# Fitting a nanobody to acetyltransferase CD1211

The site on acetyltransferase CD1211 poses a mixed chemical problem. Hydrophobic side chains lie beside acidic and basic groups and an accessible strand backbone, so a binder must cover greasy surface while finding partners for the polar atoms it buries.

Target sequence: MYPGDTAPLVEIVREYVRWLDMDLSYRGFEEEMQSFEQTYTLPSGLFLVAETPAEMAGCVGLLRHSNEVAEVKRLYVRSAYRGLALGEKLMHALIDRARSLGYAKLVLDSVPQTAFAQRLYERLGFTETSPYYANPVPGTRFLELVL

Starting nanobody: QVQLQESGGGLVQAGGSLRLSCAASGGTSSINYMAWFRQAPGKAREFAAGINVLFGRTDYEDSVKGRFTISRDNAKNTMYLQMNSLKPEDTAVYYCAAQKLDGGIRAVGEGAYDYWGKGTQVTVSS

A model of the two together, with the target as the first chain:
Amino acid sequence: MYPGDTAPLVEIVREYVRWLDMDLSYRGFEEEMQSFEQTYTLPSGLFLVAETPAEMAGCVGLLRHSNEVAEVKRLYVRSAYRGLALGEKLMHALIDRARSLGYAKLVLDSVPQTAFAQRLYERLGFTETSPYYANPVPGTRFLELVL
Amino acid sequence: QVQLQESGGGLVQAGGSLRLSCAASGGTSSINYMAWFRQAPGKAREFAAGINVLFGRTDYEDSVKGRFTISRDNAKNTMYLQMNSLKPEDTAVYYCAAQKLDGGIRAVGEGAYDYWGKGTQVTVSS
Repeated sequence: MYPGDTAPLVEIVREYVRWLDMDLSYRGFEEEMQSFEQTYTLPSGLFLVAETPAEMAGCVGLLRHSNEVAEVKRLYVRSAYRGLALGEKLMHALIDRARSLGYAKLVLDSVPQTAFAQRLYERLGFTETSPYYANPVPGTRFLELVL
Repeated sequence: QVQLQESGGGLVQAGGSLRLSCAASGGTSSINYMAWFRQAPGKAREFAAGINVLFGRTDYEDSVKGRFTISRDNAKNTMYLQMNSLKPEDTAVYYCAAQKLDGGIRAVGEGAYDYWGKGTQVTVSS
């Protein structure tokens, strides 16, 4: 675990949530940030960052949903680094790690505010699936990828 | 396959210095991030310091910042940890670890490391 590395990770995730401007995520969000290291770590999860010489440029997390299914969370690329395919690179690395951890399937939700990422998910082979939790945001799509 | 071998551990008095080495061999071109972890008696193994092989950026756990310096000699495929102002609390087995990831991407957390050394004991006497 990276105790000294945690503050920059929490900050990039908070930047993502501010960019989303979604009030309904706040009830669980602060607890996630306070337990970030426990949330995105072995045995069940991990957190990936894309780096440049200057700073962290993007992130994505992997969380256990069940023994066979993991959830993709917090895919984000800072605006200064968009157009460099970092989102695709992050997702490829995440998929490889999910296979190595023994998961059979990835799931994610995509709210209308993140519709731009849906083209990326489709290129990676994600397809629609039934909701795996109740999400009150209208228009939310649930996607899956068999590994 | 990548192999990691630590050396340089030993017994030192508080306030002293040690330099640990981690020699990497076997297909090292795919390594993008290397780190030192440590495990004190009765405690979980924890991150101490890390270095991005591509960009040279370093990361330190707060309790070692300012006292430990991580570096790498690319020609020798060797990572170093210079440990100064050692305290009894630094007593631990120190492990070298490496990640194999693409394009400047690294993972956070102990489970992210693909290769591990066997460890070297550092004991700091008061």

Residues are numbered sequentially along each chain, with no antibody numbering scheme. All structures and outcomes here are computed, and none has been checked by experiment.

The starting design is the first lead. Its CDR3 runs along the target strand containing F47, V49 and E51 and reaches the helix bearing K89 and R97, while its CDR2 sits by target E51, T52 and P53. Every mutation is in the binder.

## 1. Q99L+R106L

In CDR3, Q99 has no steady target contact. R106 forms salt bridges with target D5 and E51 and a backbone hydrogen bond with V49. Would this mutant be preferred over the current lead?

No, the lead is predicted to bind far better. The mutant has no reliable pose. Leucine cannot pair with acids, a plausible cause, though Q99L may contribute.

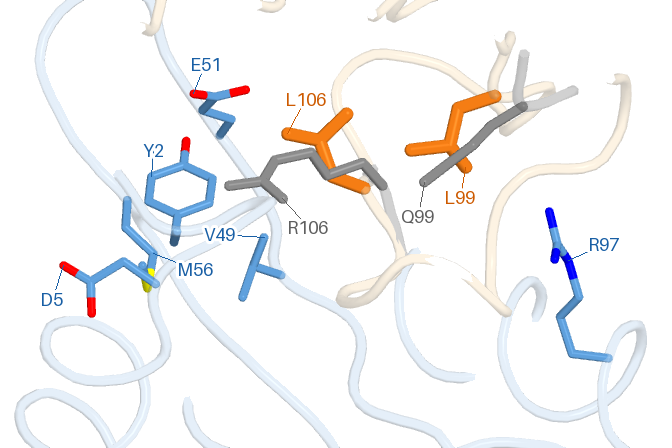
R106L and Q99L near target D5, V49, E51 and R97, with old side chains gray, new ones orange and target residues blue. Throughout, dashed lines are the polar contacts of just the one model drawn; only those that persist from model to model count as bonds in the text.

## 2. Q99E+G104L

Q99 lacks a lasting contact, while G104 in CDR3 hydrogen-bonds to target E51, backbone to backbone. Does this pair improve or worsen predicted binding?

It worsens it greatly, and the model cannot place the binder with confidence. Either the new charge or the leucine might disturb the loop, but no contacts are available to tell which.

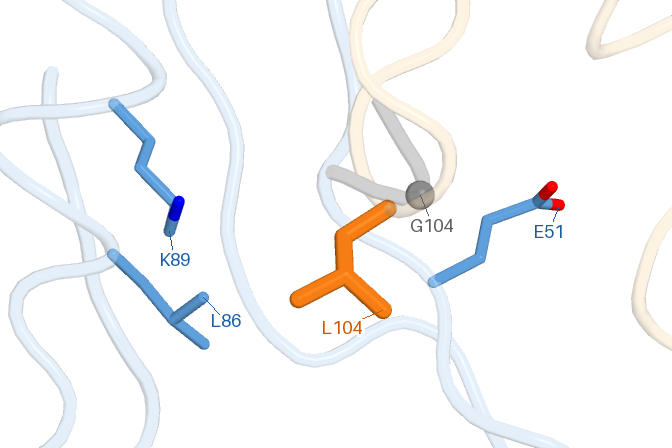
G104L beside target E51, L86 and K89.

## 3. D59R+R106D

D59 in CDR2 sits near the like charges of target D5 and E51, the acids that R106 pairs with. Does swapping these charges raise predicted binding?

It doesn't; it lowers it sharply, and no dependable pose emerges. Aspartate at 106 would face two acids, and arginine at 59 apparently cannot compensate.

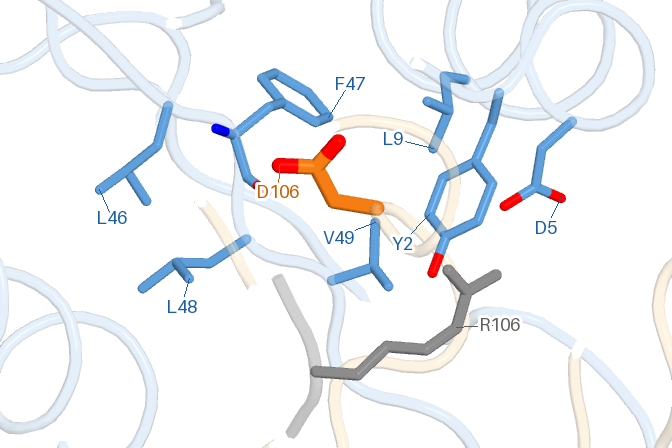
R106D, laid onto the earlier design's pose, with target Y2, D5 and V49.

## 4. A107V+G111L

These small CDR3 residues only graze the target, A107 at F47 and L48, and G111 at L42. Would the bulkier mutant be favored?

No, the current lead is expected to bind better. The mutant's placement is uncertain. Larger side chains may crowd the loop or change its shape, though neither mutation is tested alone.

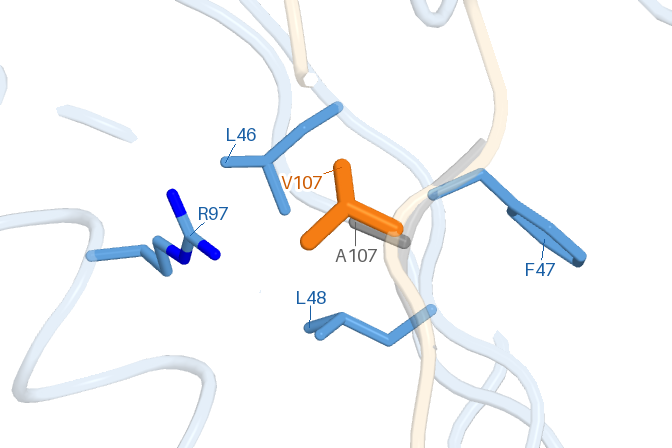
A107V near target L46, F47 and L48.

## 5. R106I+A107Y

R106 bridges to target D5 and E51, and its neighbor A107 brushes target F47 and L48. Is predicted binding better or worse with these mutations?

Much worse, with no trustworthy pose. Isoleucine removes the positive charge, and tyrosine may be too large to lie against the strand.

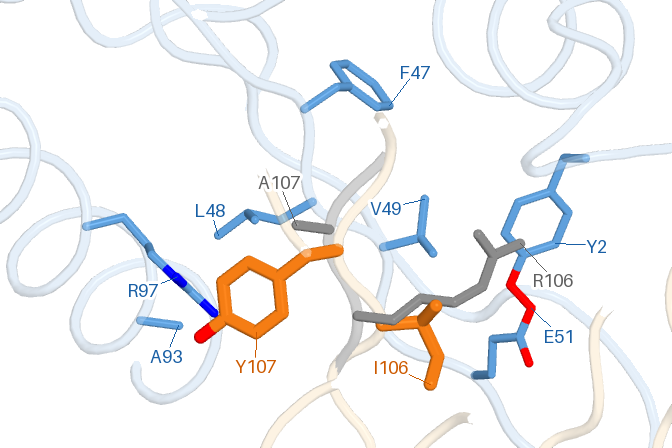
R106I and A107Y with target F47, L48, V49 and E51.

## 6. R106P+G111D

R106 binds the target strand through both side chain and backbone, while G111 lightly touches target L42. Does this mutant raise modelled binding?

It doesn't; binding falls steeply and the pose is unresolved. Proline lacks both the charge and a backbone NH, so it probably suits strand pairing poorly. The aspartate's share is unknown.

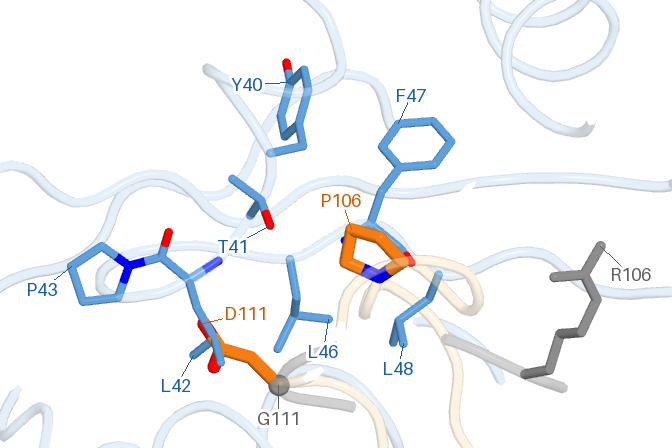
R106P and G111D, laid onto the earlier design's pose, near target L42, F47 and L48.

## 7. N52R+F55W

In CDR2, N52 hydrogen-bonds to target E51, and F55 rests against target E51, T52 and P53. Would this mutant be preferred?

No; neither it nor the current lead is predicted to bind better. R52 gains a salt bridge with E51, and W55 covers the same three residues. Binder R57 trades packing against target P53 for a hydrogen bond to its backbone, and binder R106 loses its packing with E51. The gains and losses may cancel.

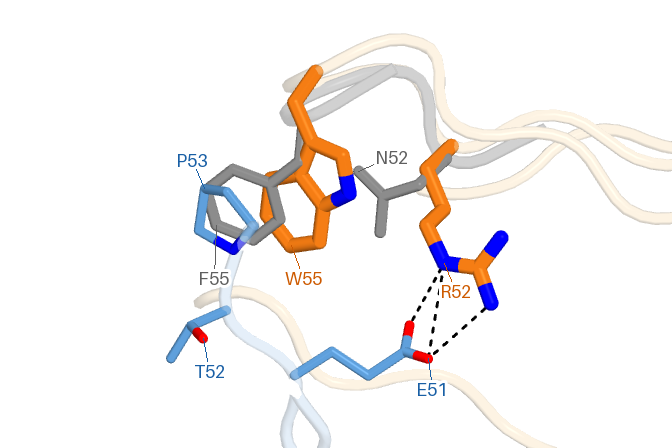
F55W and N52R beside target E51, T52 and P53.

## 8. Y113V+D114L

Late in CDR3, Y113 leans on target Y2, and D114 forms a salt bridge with target R97. Do these mutations help or harm predicted binding?

They harm it severely, leaving no credible pose. Leucine cannot balance the arginine's charge, which is a likely cost, although losing the ring at 113 could also matter.

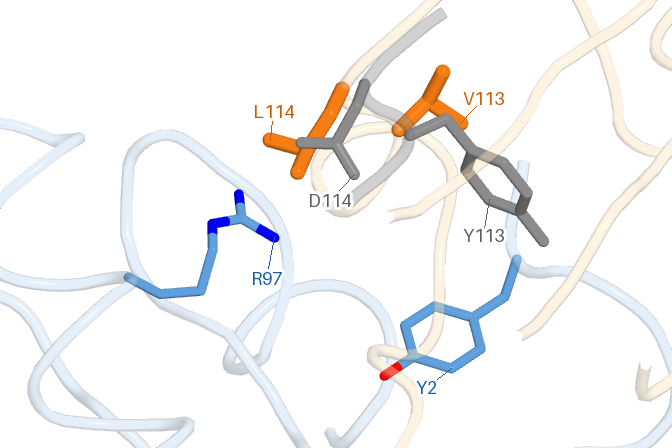
D114L and Y113V with target Y2 and R97.

## 9. F55Y+I105Q

F55 covers target E51, T52 and P53. I105 in CDR3 nestles among target A50, K89, L90 and A93. Does the pair raise predicted binding?

It doesn't; it lowers it. Y55 keeps the same contacts, but Q105 only skims its surroundings. A polar amide probably fits poorly in this largely hydrophobic patch between strand and helix.

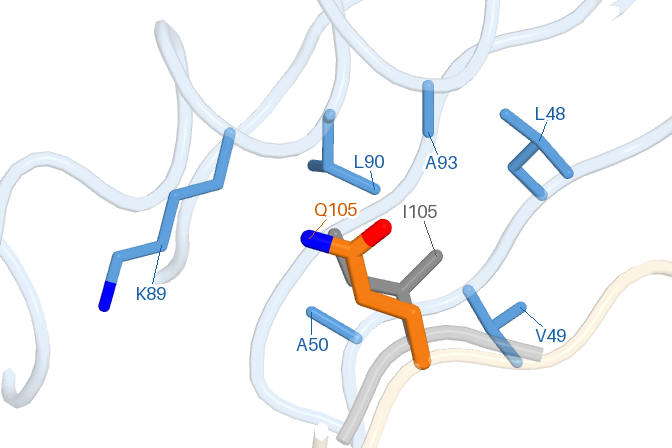
I105Q among target A50, K89, L90 and A93.

## 10. F55Y+E110Y

F55 lies against target E51, T52 and P53, while E110 in CDR3 scarcely reaches target L42. Would this mutant be favored over the current lead?

No; the two are predicted to bind about equally. Y55 preserves the packing, Y110 contacts target M1 and Y2 and hydrogen-bonds to the M1 backbone, and binder I105 adds target L48. These extra contacts bring no evident benefit. The apparent tolerance of Y55 points toward I105Q as the problem in mutant 9.

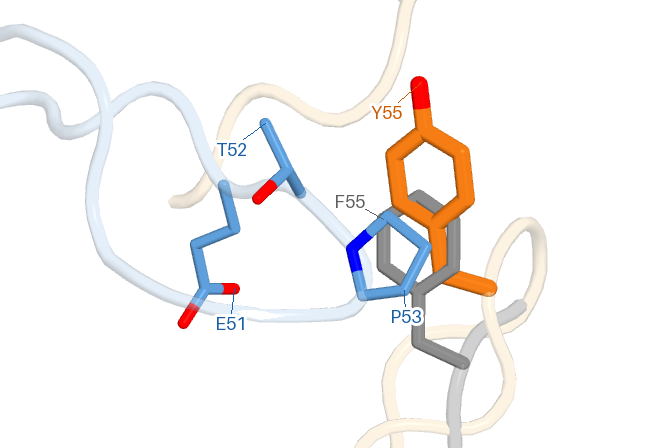
F55Y against target E51, T52 and P53.

## 11. R106N+G111I

R106 pairs with target D5 and E51, and G111 sits at the fringe of target L42. Does this combination improve or worsen expected binding?

It worsens it greatly, with no well-defined pose. Asparagine is polar but short and neutral, so it cannot replace the salt bridges. Bulk at 111 may add to the loss.

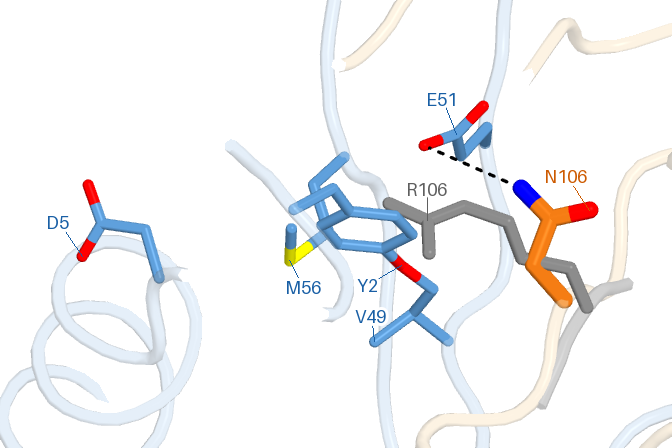
R106N near target D5, V49 and E51.

## 12. G104F+Y113F

G104 meets target E51 through its backbone, and Y113 packs against target Y2. Do these phenylalanines raise predicted binding?

They do, and this mutant becomes the current lead. F104 keeps the backbone bond and adds packing against target L86 and K89, while F113 makes no steady contact. Binder D102 gains a salt bridge with K89 and binder V108 reaches target P3, though binder I105 loses A93.

The ring at 104 plausibly helps by covering nonpolar helix surface, but its effect is not isolated. Size alone at 104 therefore seems unlikely to explain mutant 2.

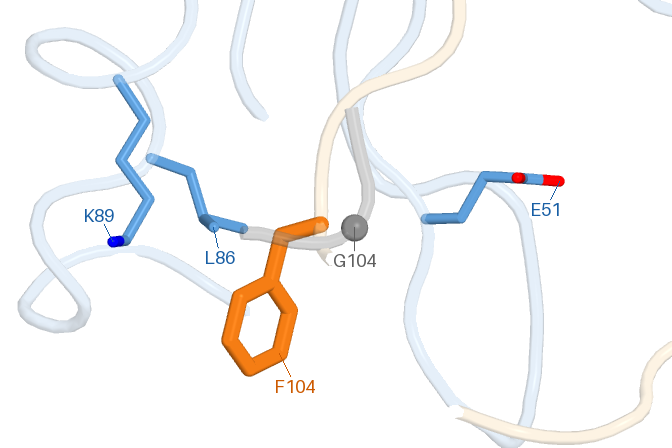
G104F with target E51, L86 and K89.

## 13. F55Y+D114I

In the new lead, F55 still touches target E51, T52 and P53, and D114 pairs with target R97. Would this mutant be preferred?

No, the current lead is predicted to bind far better. I114 touches R97 but cannot form a salt bridge. Y55 loses contact with E51, and binder D102 no longer packs against target K89. Since F55Y appeared tolerated earlier, the missing acid is the likelier cause, consistent with mutant 8.

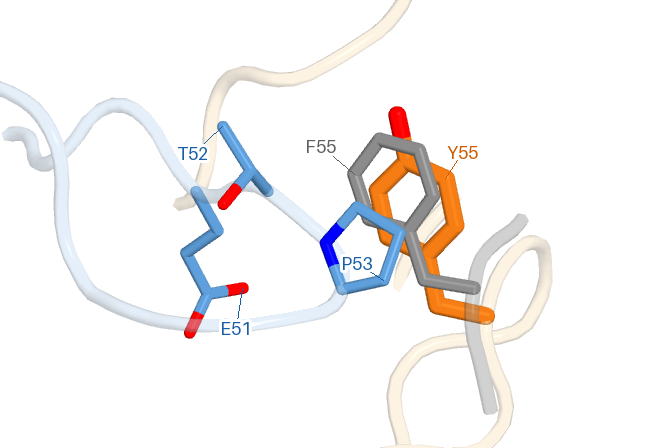
F55Y near target E51, T52 and P53.

## 14. K100E+R106K

K100 in CDR3 makes a backbone hydrogen bond to target R97. R106 now bridges to target E51 and pairs with the V49 backbone. Is predicted binding improved or worsened?

It is improved, and this mutant becomes the current lead. E100 keeps the bond to R97. K106 retains the salt bridge and strand pairing and adds packing and a hydrogen bond with target Y2, while binder N52 loses its bond to E51.

Unlike the earlier replacements at 106, lysine preserves a long, positive side chain. An acid at 100 may also suit nearby R97, so the credit cannot be divided.

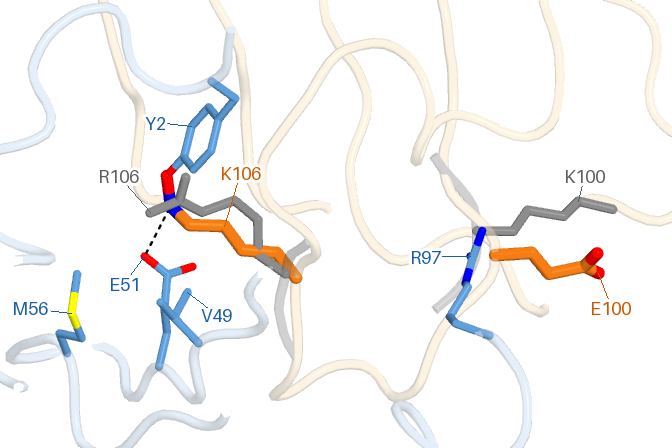
R106K and K100E with target Y2, V49, E51 and R97.

## 15. F55W+E100D

F55 packs against target E51, T52 and P53, and E100 bonds to target R97 through its backbone. Does this mutant raise modelled binding?

It doesn't; it lowers it. Both new residues keep those contacts, and the only loss is the packing of binder R57 against target E55. The contacts do little to explain the drop.

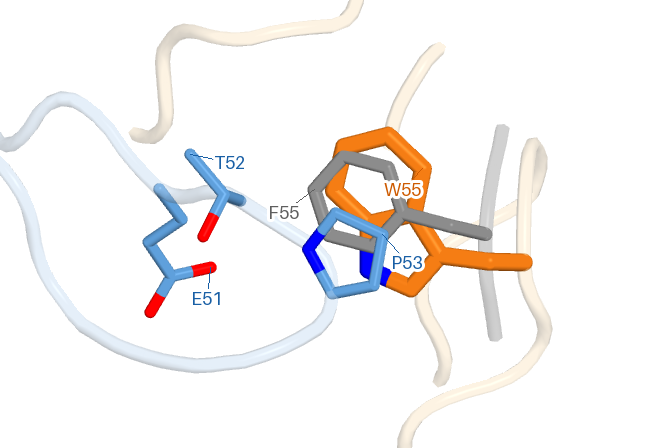
F55W beside target E51, T52 and P53.

## 16. F55Q+I105V

F55 covers target E51, T52 and P53, while I105 sits against target A50, K89 and L90. Would this mutant be favored?

No, the current lead is expected to bind better. Q55 loses E51, and V105 exchanges A50 for L48. Both side chains offer less nonpolar surface, so either could be responsible.

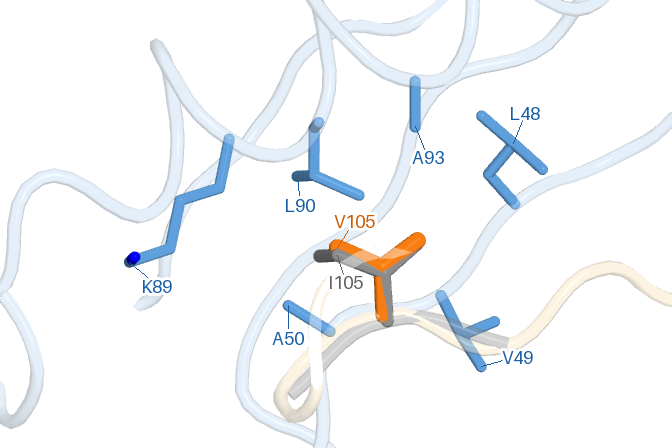
I105V among target L48, A50, K89 and L90.

## What this target wants

The best design is mutant 14, carrying K100E+G104F+R106K+Y113F. It is predicted to bind far better than the start, with moderate confidence in the modelled interface.

Final sequence: QVQLQESGGGLVQAGGSLRLSCAASGGTSSINYMAWFRQAPGKAREFAAGINVLFGRTDYEDSVKGRFTISRDNAKNTMYLQMNSLKPEDTAVYYCAAQELDGFIKAVGEGAFDYWGKGTQVTVSS

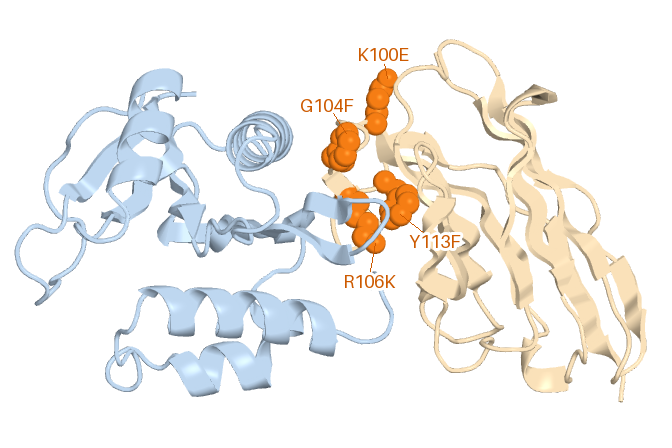
The final complex, with the target pale blue, the binder pale orange and side chains that differ from the start as orange spheres.

The predictions favor a CDR3 whose backbone at 104, 106 and 108 pairs with target E51, V49 and F47. Binder position 106 calls for a long, positive side chain beside E51. Hydrophobic residues flank it, with F104 against target L86 and K89, I105 between strand and helix, and V108 against target Y2 and L9.

Toward the helix, the models favor acids, with binder D114 paired to target R97, D102 paired to K89, and glutamate at 100. In CDR2, the best design keeps an aromatic ring at 55 over target T52 and P53, and R57 paired with E51.

The predictions argue against a neutral or acidic residue at 106, a polar one at 105, a hydrophobic one at 114 and, less clearly, larger residues at 107 and 111. Because all mutations come in pairs, these preferences remain inferences.